# Nanobody substitutions against bleomycin resistance protein: F56, A58, K102, R103, Y59, F32, Q100, K98, S33, D52, E109 and K110

The target is a bacterial bleomycin resistance protein, and the binder is a nanobody. Residues are numbered sequentially along each chain as shown.

Target sequence: MRQTVIPQLRVLSAERSLPFYVDGLGFSVDWQHQFEPGFPLFLQITREGQTLFLTEHTGDCEVGGAVYLIVPDVDECHRRFRANGVTPTEAPHDTPWGSREMSVTDPDGNRLRFATDAD

Starting nanobody: QVQLVETGGGLVQAGGSLRLSCAASGNIDRFFSTGWYRQAPGKQRELVAAIDFFGFKAYADSVQGRFTISRDNAKNAVYLQMNSLTPEDTAVYFCNAKTQIKRTRVRAEKYWGQGTQVTVSS

Computed backbone of the complex, before any changes:
Amino acid sequence: MRQTVIPQLRVLSAERSLPFYVDGLGFSVDWQHQFEPGFPLFLQITREGQTLFLTEHTGDCEVGGAVYLIVPDVDECHRRFRANGVTPTEAPHDTPWGSREMSVTDPDGNRLRFATDAD
Amino acid sequence: QVQLVETGGGLVQAGGSLRLSCAASGNIDRFFSTGWYRQAPGKQRELVAAIDFFGFKAYADSVQGRFTISRDNAKNAVYLQMNSLTPEDTAVYFCNAKTQIKRTRVRAEKYWGQGTQVTVSS
């Protein structure tokens, strides 16, 4: 299934944030843009078919955003993230509603919640 | 083949206003950003204002608050409203377009118009 909605998260510095997303969580940078050197960056990143925008632009969105990512095996995500030095804000746990969930927080306070559905 | 045509330049007194237009023709579906650069005699071409596919805008510090970029997608046109002009704004103004940037090693293609002269007298 092709993704038809791309969440956008505000980051204060792509230079600081990209190690977290790329080295920590396993995203790849698809492309990036800035009008000229010294202007804010805008990036598209993807991990296992799930795509996000990251923006340094002010006035578009603010830090402290959140995304919910459905994945096949959140415990495998946890093992990979820990191996890369990422400590979850909330480790994998079962919910009363039949999902298994983990949360990680980026350097600017954006929350990424990873979940495996019971279905 | 892409062509960019600027209009709206001319002579204006200091404190006045002008509106520049840039019309694009040809295969324009690939434009990621469009905008305006200017070049005064003896100086390098500099970014004045730009707008990208998502609507983000950039302005040079020297024009912030005085110039406004806008886009009309139906007409494939980009406009630069220039208010409170000073003689330091005198330059040839060029419309610019850049193609979609692909993966990290992709070089964007750039297209330039012929330029339109703006002269601000005191």

Every structure and every outcome here is computed, not measured, so real experiments could rank these variants differently.

## F56I

The first reference is the starting nanobody. Residue 56 lies in CDR2, and the substitution replaces a large aromatic side chain with a smaller, branched aliphatic one. Is it true, as my colleague thinks, that the F56I variant is predicted to bind the target more poorly than the reference?

Result: No, predicted binding is comparable, and the starting design remains the reference. The model cannot place the reference on the target with confidence, so F56 has no dependable contacts to compare. In the variant, I56 rests against the target's H57 and D60. Isoleucine can offer greasy contact but no side-chain hydrogen bond to a polar or charged neighbour, which may be why this contact brings no predicted gain.

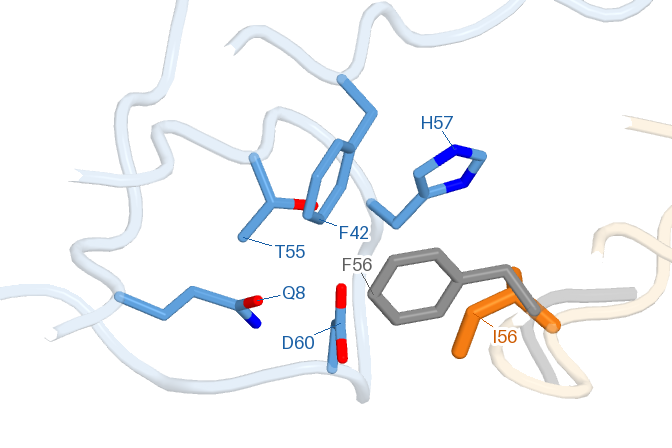
Close-up of F56I, with the old side chain in gray, the new one in orange and the target's Q8, F42, T55, H57 and D60 in blue. Dashes in these pictures mark polar contacts in a single prediction; the text follows the consensus of the predictions, so the two can differ.

## A58S

Residue 58 is also in CDR2. Here a hydroxyl group is added to a very small, nonpolar side chain. Should A58S be considered a variant that gains binding in the model?

Result: No, it is predicted to lose binding, and the starting design stays the reference. Neither the alanine nor the serine version gives a placement firm enough to read contacts from, so the structures do not explain the loss. One possible reason is that the added polar group suits a nonpolar setting poorly.

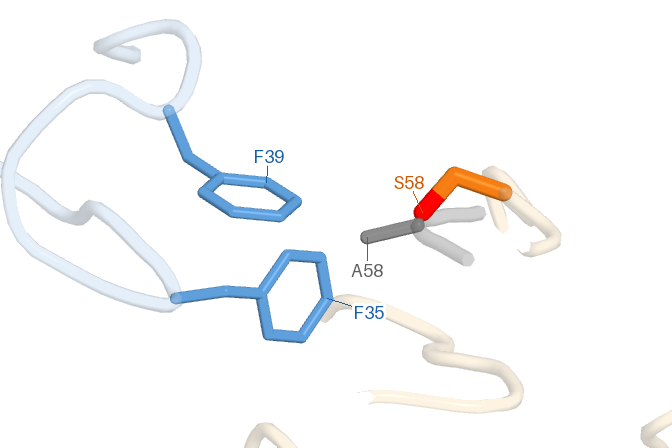
Close-up of A58S, with the target's F35 and F39 drawn.

## K102Y

Residue 102 is in CDR3, the longest and most variable of the binding loops. The substitution exchanges a flexible, positively charged side chain for an aromatic one with a hydroxyl group. Can K102Y be regarded as beneficial for predicted engagement of the target?

Result: No, it is predicted to be inconsequential, and the reference does not change. Neither K102 nor Y102 can be assigned reliable contacts, because the model does not settle on a trustworthy placement for either binder. The result therefore says little about what an aromatic side chain would do here in a well-placed loop.

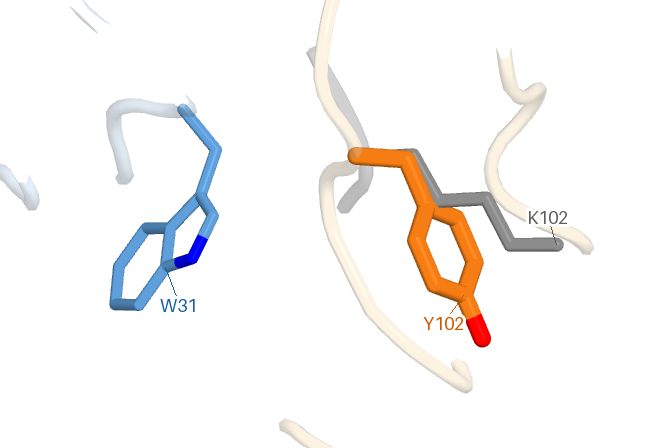
Close-up of K102Y, with the target's W31 drawn.

## R103D

The neighbouring CDR3 residue, R103, is positively charged. This substitution reverses that charge and shortens the side chain. Does R103D do anything to predicted binding at all?

Result: Not really; it is predicted to be neutral, and the starting design is kept. R103 has no reliable contacts in the reference, while D103 makes only a glancing contact with the target's D30. Both of those residues are acidic, so their charges would be expected to repel rather than attract. That offers no reason to expect a gain, though the contacts do not show why there is no loss.

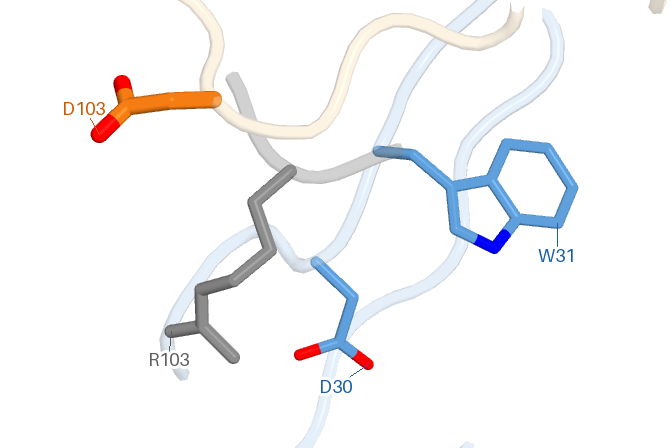
Close-up of R103D, with the target's D30 and W31 drawn.

## R103I

The same CDR3 position now receives a nonpolar, branched side chain, which removes the charge instead of reversing it. True or false: compared with the reference, R103I changes predicted binding to the target very little.

Result: True, as far as the model can tell, and the reference again stays as it is. The arginine still has no dependable contacts for comparison. I103 makes a slight contact with the target's W31, a plausible meeting of two largely nonpolar side chains, but one apparently too small to alter the prediction.

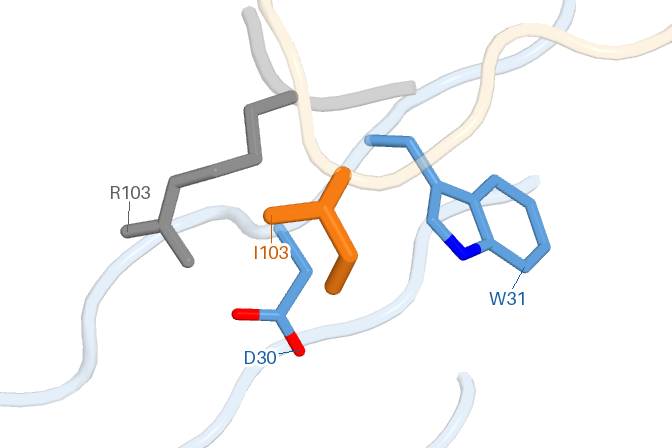
Close-up of R103I, with the target's D30 and W31 drawn.

## Y59R

Residue 59 sits near the end of CDR2. An aromatic side chain gives way to a long, positively charged one. Is predicted binding gained or reduced with Y59R?

Result: Neither; it is predicted to be unchanged, and the starting design remains the reference. Y59 has no trustworthy contacts in the reference, and R59 finds no lasting partner on the target. A side chain that does not engage the target would be expected to have little direct effect, which fits this outcome.

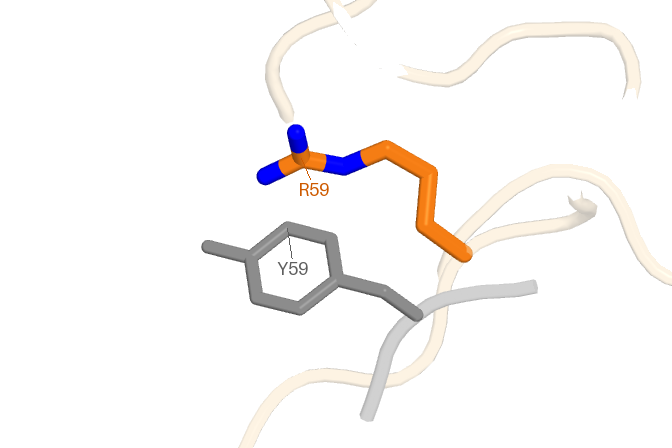
Close-up of Y59R, where no target residue is close enough to be drawn.

## F32L

Residue 32 is in CDR1. The substitution keeps the side chain nonpolar but removes its aromatic ring. Is it true, as my colleague thinks, that the F32L variant is predicted to bind more poorly than the reference?

Result: No, predicted binding is comparable, and the reference is unchanged. The placement is uncertain both before and after, so neither F32 nor L32 has contacts that can be relied on. Leucine does preserve the nonpolar character of the position, which may be why the swap is tolerated in the model.

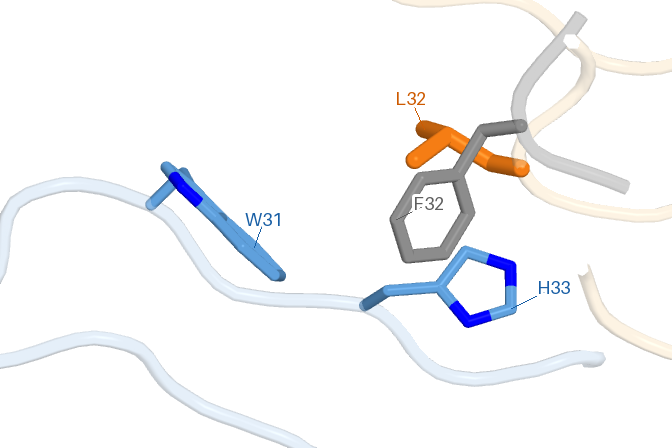
Close-up of F32L, with the target's W31 and H33 drawn.

## Q100P

Residue 100 lies in CDR3. A flexible, polar side chain is replaced by proline, which is compact, nonpolar and conformationally restricted. Should Q100P be considered a variant that gains binding in the model?

Result: Yes, it is predicted to gain binding, and the P100 design becomes the new reference. Q100 has no dependable contacts in the old reference, whereas P100 packs against the target's W31. Proline's nonpolar surface suits the broad aromatic face of tryptophan, and its rigidity may also help hold the loop. That second point is an inference that the contacts cannot confirm.

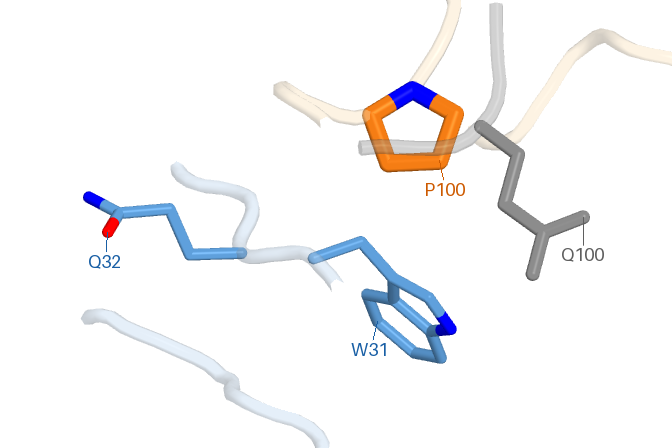
Close-up of Q100P, with the old binder laid onto the new pose and the target's W31 and Q32 drawn.

## K98M

Residue 98 is at the start of CDR3. The substitution, made in the P100 design, swaps a charged side chain for a nonpolar one. Can K98M be regarded as beneficial for predicted engagement of the target?

Result: No, it is predicted to be inconsequential, so the P100 design remains the reference. In that reference, K98 forms a salt bridge with the target's E36 and a hydrogen bond to the backbone of F35. M98 gives up both and packs on the target's H33 and F35 instead. Elsewhere in the binder, K110 picks up a salt bridge with E36. The new nonpolar contact and the replacement charge pairing may together offset what is lost.

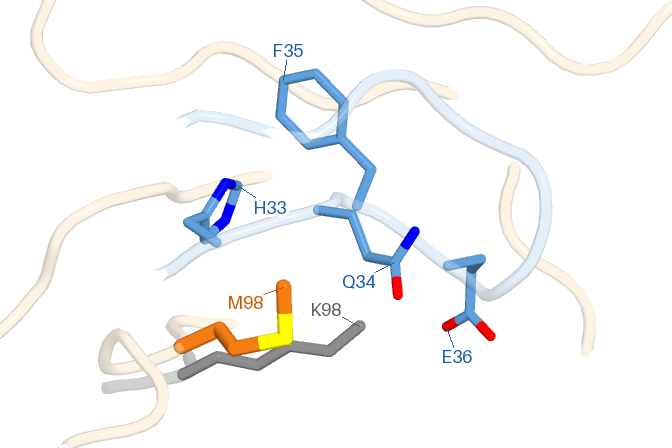
Close-up of K98M, with the target's H33, Q34, F35 and E36 drawn.

## S33F

Residue 33 is in CDR1. A small, polar side chain is exchanged for a large aromatic one that cannot form hydrogen bonds of the usual kind. Does S33F do anything to predicted binding at all?

Result: Yes, it weakens it greatly in the model, and the P100 design is retained. In the reference, S33 hydrogen-bonds to the target's H33 and packs against H33 and F35. With F33, the model no longer finds a placement it can trust. The likely reason is that phenylalanine is too bulky for a space that serine fills, and it also forfeits the hydrogen bond.

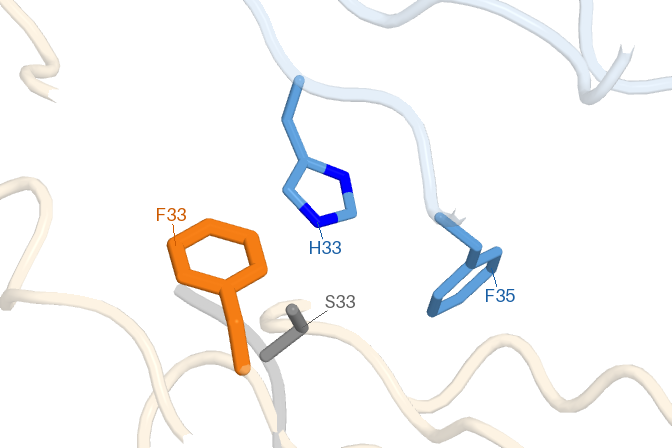
Close-up of S33F, with the variant laid onto the earlier design's pose and the target's H33 and F35 drawn.

## F56H

Position 56 in CDR2 is revisited, now in the P100 design. Histidine keeps an aromatic ring but is smaller and more polar than phenylalanine. True or false: compared with the reference, F56H changes predicted binding to the target very little.

Result: False; predicted binding improves, and the design carrying P100 and H56 becomes the reference. F56 already packs on the target's F35, H57 and D60. H56 keeps all of those contacts, adds F42, and forms a hydrogen bond with D60. A ring that can also hydrogen-bond seems well suited to a site with both aromatic and acidic neighbours.

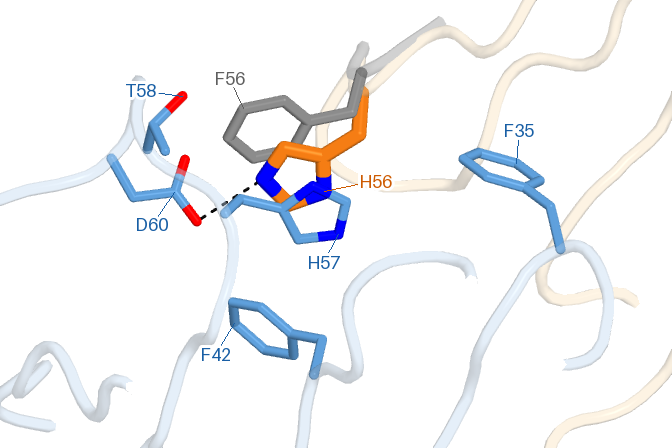
Close-up of F56H, with the target's F35, F42, H57, T58 and D60 drawn.

## D52Y

Residue 52, also in CDR2, is a fairly small, acidic residue. The substitution introduces a much larger, uncharged aromatic side chain. Is predicted binding gained or reduced with D52Y?

Result: Reduced, and by a large margin in the model, so the reference stays as it is. D52 packs against the target's F35 in the reference. With Y52, the confident placement is lost altogether. The added bulk probably does not fit beside F35, even though two aromatic residues might look like natural partners.

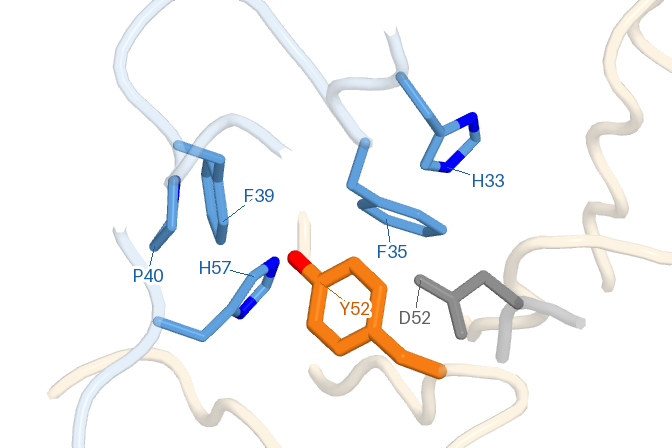
Close-up of D52Y, with the target's H33, F35, F39, P40 and H57 drawn.

## K102Y in the P100 and H56 design

The CDR3 substitution met earlier is now made in a binder whose placement is better defined. Is it true, as my colleague thinks, that this K102Y variant is predicted to bind more poorly than the reference?

Result: No, it is predicted to bind more strongly, and the design with P100, H56 and Y102 becomes the reference. K102 makes only slight contact with the target's D30 and W31, while Y102 packs firmly on W31. The neighbouring R103 also gains a hydrogen bond to S28 and packing on D30. An aromatic side chain is a sensible match for tryptophan. The same substitution is neutral in the starting design, so its predicted benefit appears to depend on the surrounding binder.

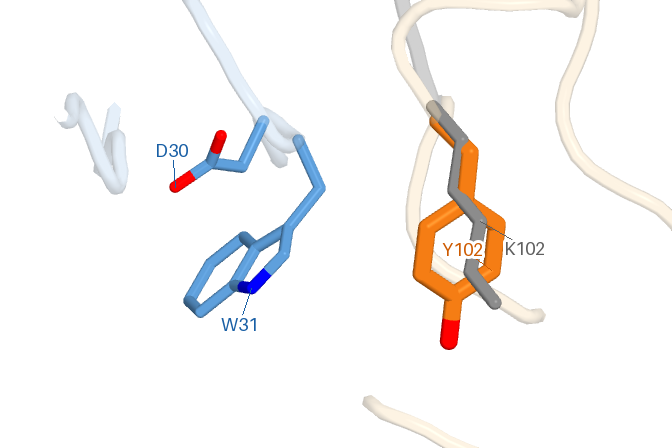
Close-up of K102Y in the P100 and H56 design, with the target's D30 and W31 drawn.

## E109D

Residue 109 is near the end of CDR3. The substitution preserves the negative charge and shortens the side chain slightly. Should E109D be considered a variant that gains binding in the model?

Result: No, predicted binding is neutral, and the reference is kept. Neither E109 nor D109 holds a lasting contact with the target. The hydrogen bond from R103 to the target's S28 disappears in this variant, yet the prediction barely moves, so that bond may not be decisive by itself.

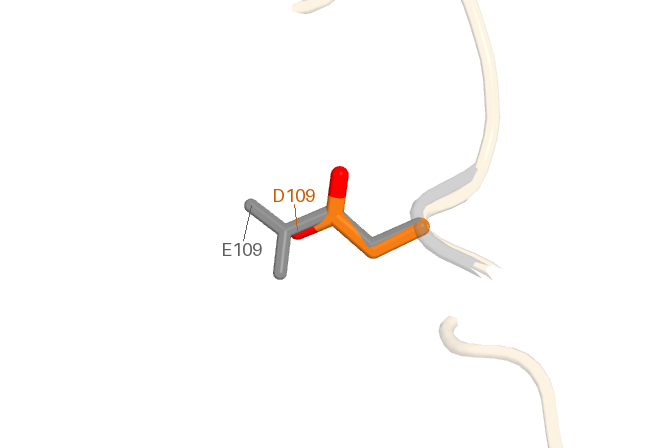
Close-up of E109D, where no target residue is close enough to be drawn.

## D52H

Position 52 in CDR2 is tested again, this time with a ring smaller than tyrosine's. Can D52H be regarded as beneficial for predicted engagement of the target?

Result: No, it is predicted to be detrimental, though less severely than D52Y, and the reference is unchanged. H52 keeps the contact with the target's F35 and adds one with F42. Its neighbours pay for this: H56 no longer packs on F35 or F42, and the framework residue L47 loses its packing on E36. The larger side chain may be crowding H56 away from the surface they share.

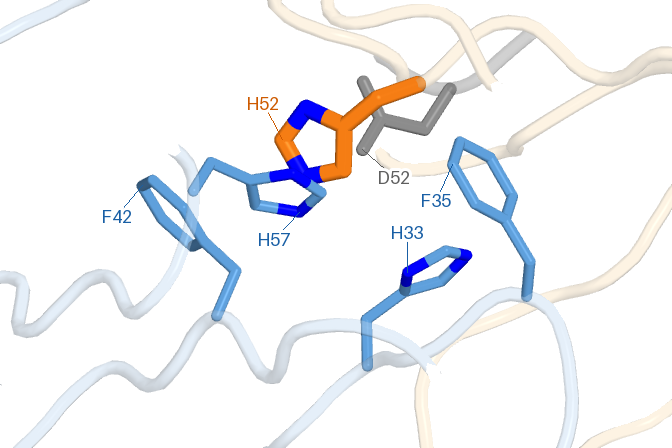
Close-up of D52H, with the target's H33, F35, F42 and H57 drawn.

## K110E

Residue 110 closes CDR3. The substitution reverses its charge from positive to negative. Does K110E do anything to predicted binding at all?

Result: Not really; it is predicted to be neutral, and the reference stands. Neither K110 nor E110 keeps a stable contact with the target. K110 does reach the target's E36 in the K98M variant, but here K98 is present to make that salt bridge, which may leave K110 with little to do.

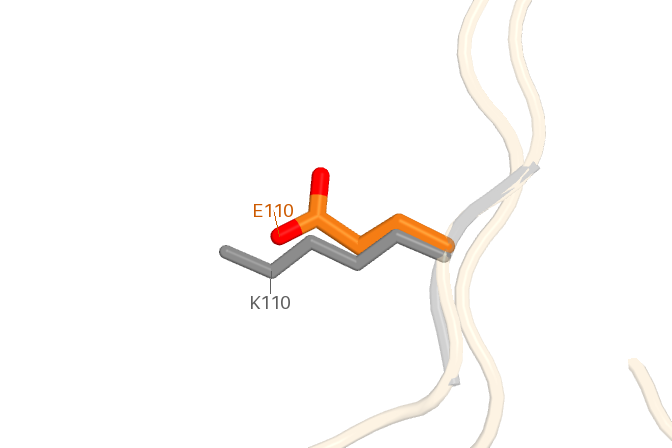
Close-up of K110E, where no target residue is close enough to be drawn.

## The overall best design

The best design carries three substitutions: Q100P, F56H and K102Y. It is predicted to be far better than the starting nanobody, and its modelled interface earns moderate confidence.

Final nanobody: QVQLVETGGGLVQAGGSLRLSCAASGNIDRFFSTGWYRQAPGKQRELVAAIDFFGHKAYADSVQGRFTISRDNAKNAVYLQMNSLTPEDTAVYFCNAKTPIYRTRVRAEKYWGQGTQVTVSS

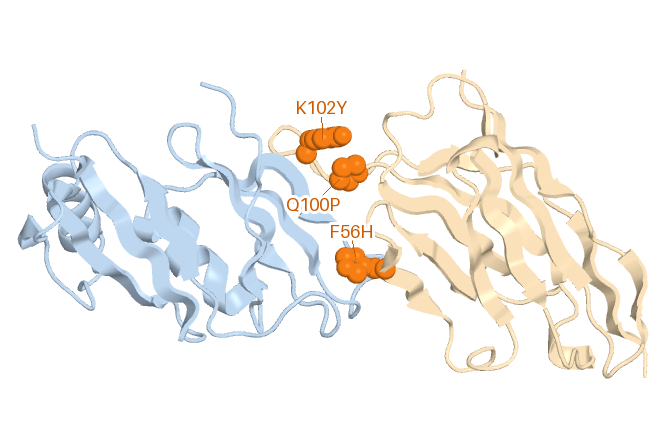
The whole final complex, with the target in pale blue, the binder in pale orange and the side chains that differ from the start shown as orange spheres.

## What this target favors in a binder

The predictions favor a CDR3 that covers the target's W31 with nonpolar and aromatic surface. P100 and Y102 both do this, and each improves the prediction when introduced, although Y102 helps only in the later design. Beside them, R103 is placed to meet the acidic D30. Its replacements were neutral, but they were tried only in the poorly placed starting design, so its importance remains open.

In CDR2, position 56 favors a side chain that combines a ring with hydrogen-bonding ability, as H56 does with F35, F42, H57 and D60. Position 52 favors the compact aspartate; both larger rings are predicted to hurt. Position 58 favors a small, nonpolar alanine, which packs on F35 and F39 in the final model, and even serine is predicted to cost binding.

In CDR1, position 33 favors a small, polar side chain that can hydrogen-bond to the target's H33, and a bulky aromatic is best avoided. At position 98, lysine pairs well with the acidic E36, but methionine is predicted to do about as well, so a charge there looks useful rather than essential.

Positions 109 and 110 tolerate the changes tried and make no lasting contact in the final model. The predictions therefore favor spending design effort on the residues that face W31, F35 and D60, and avoiding added bulk where the binder already sits close to F35.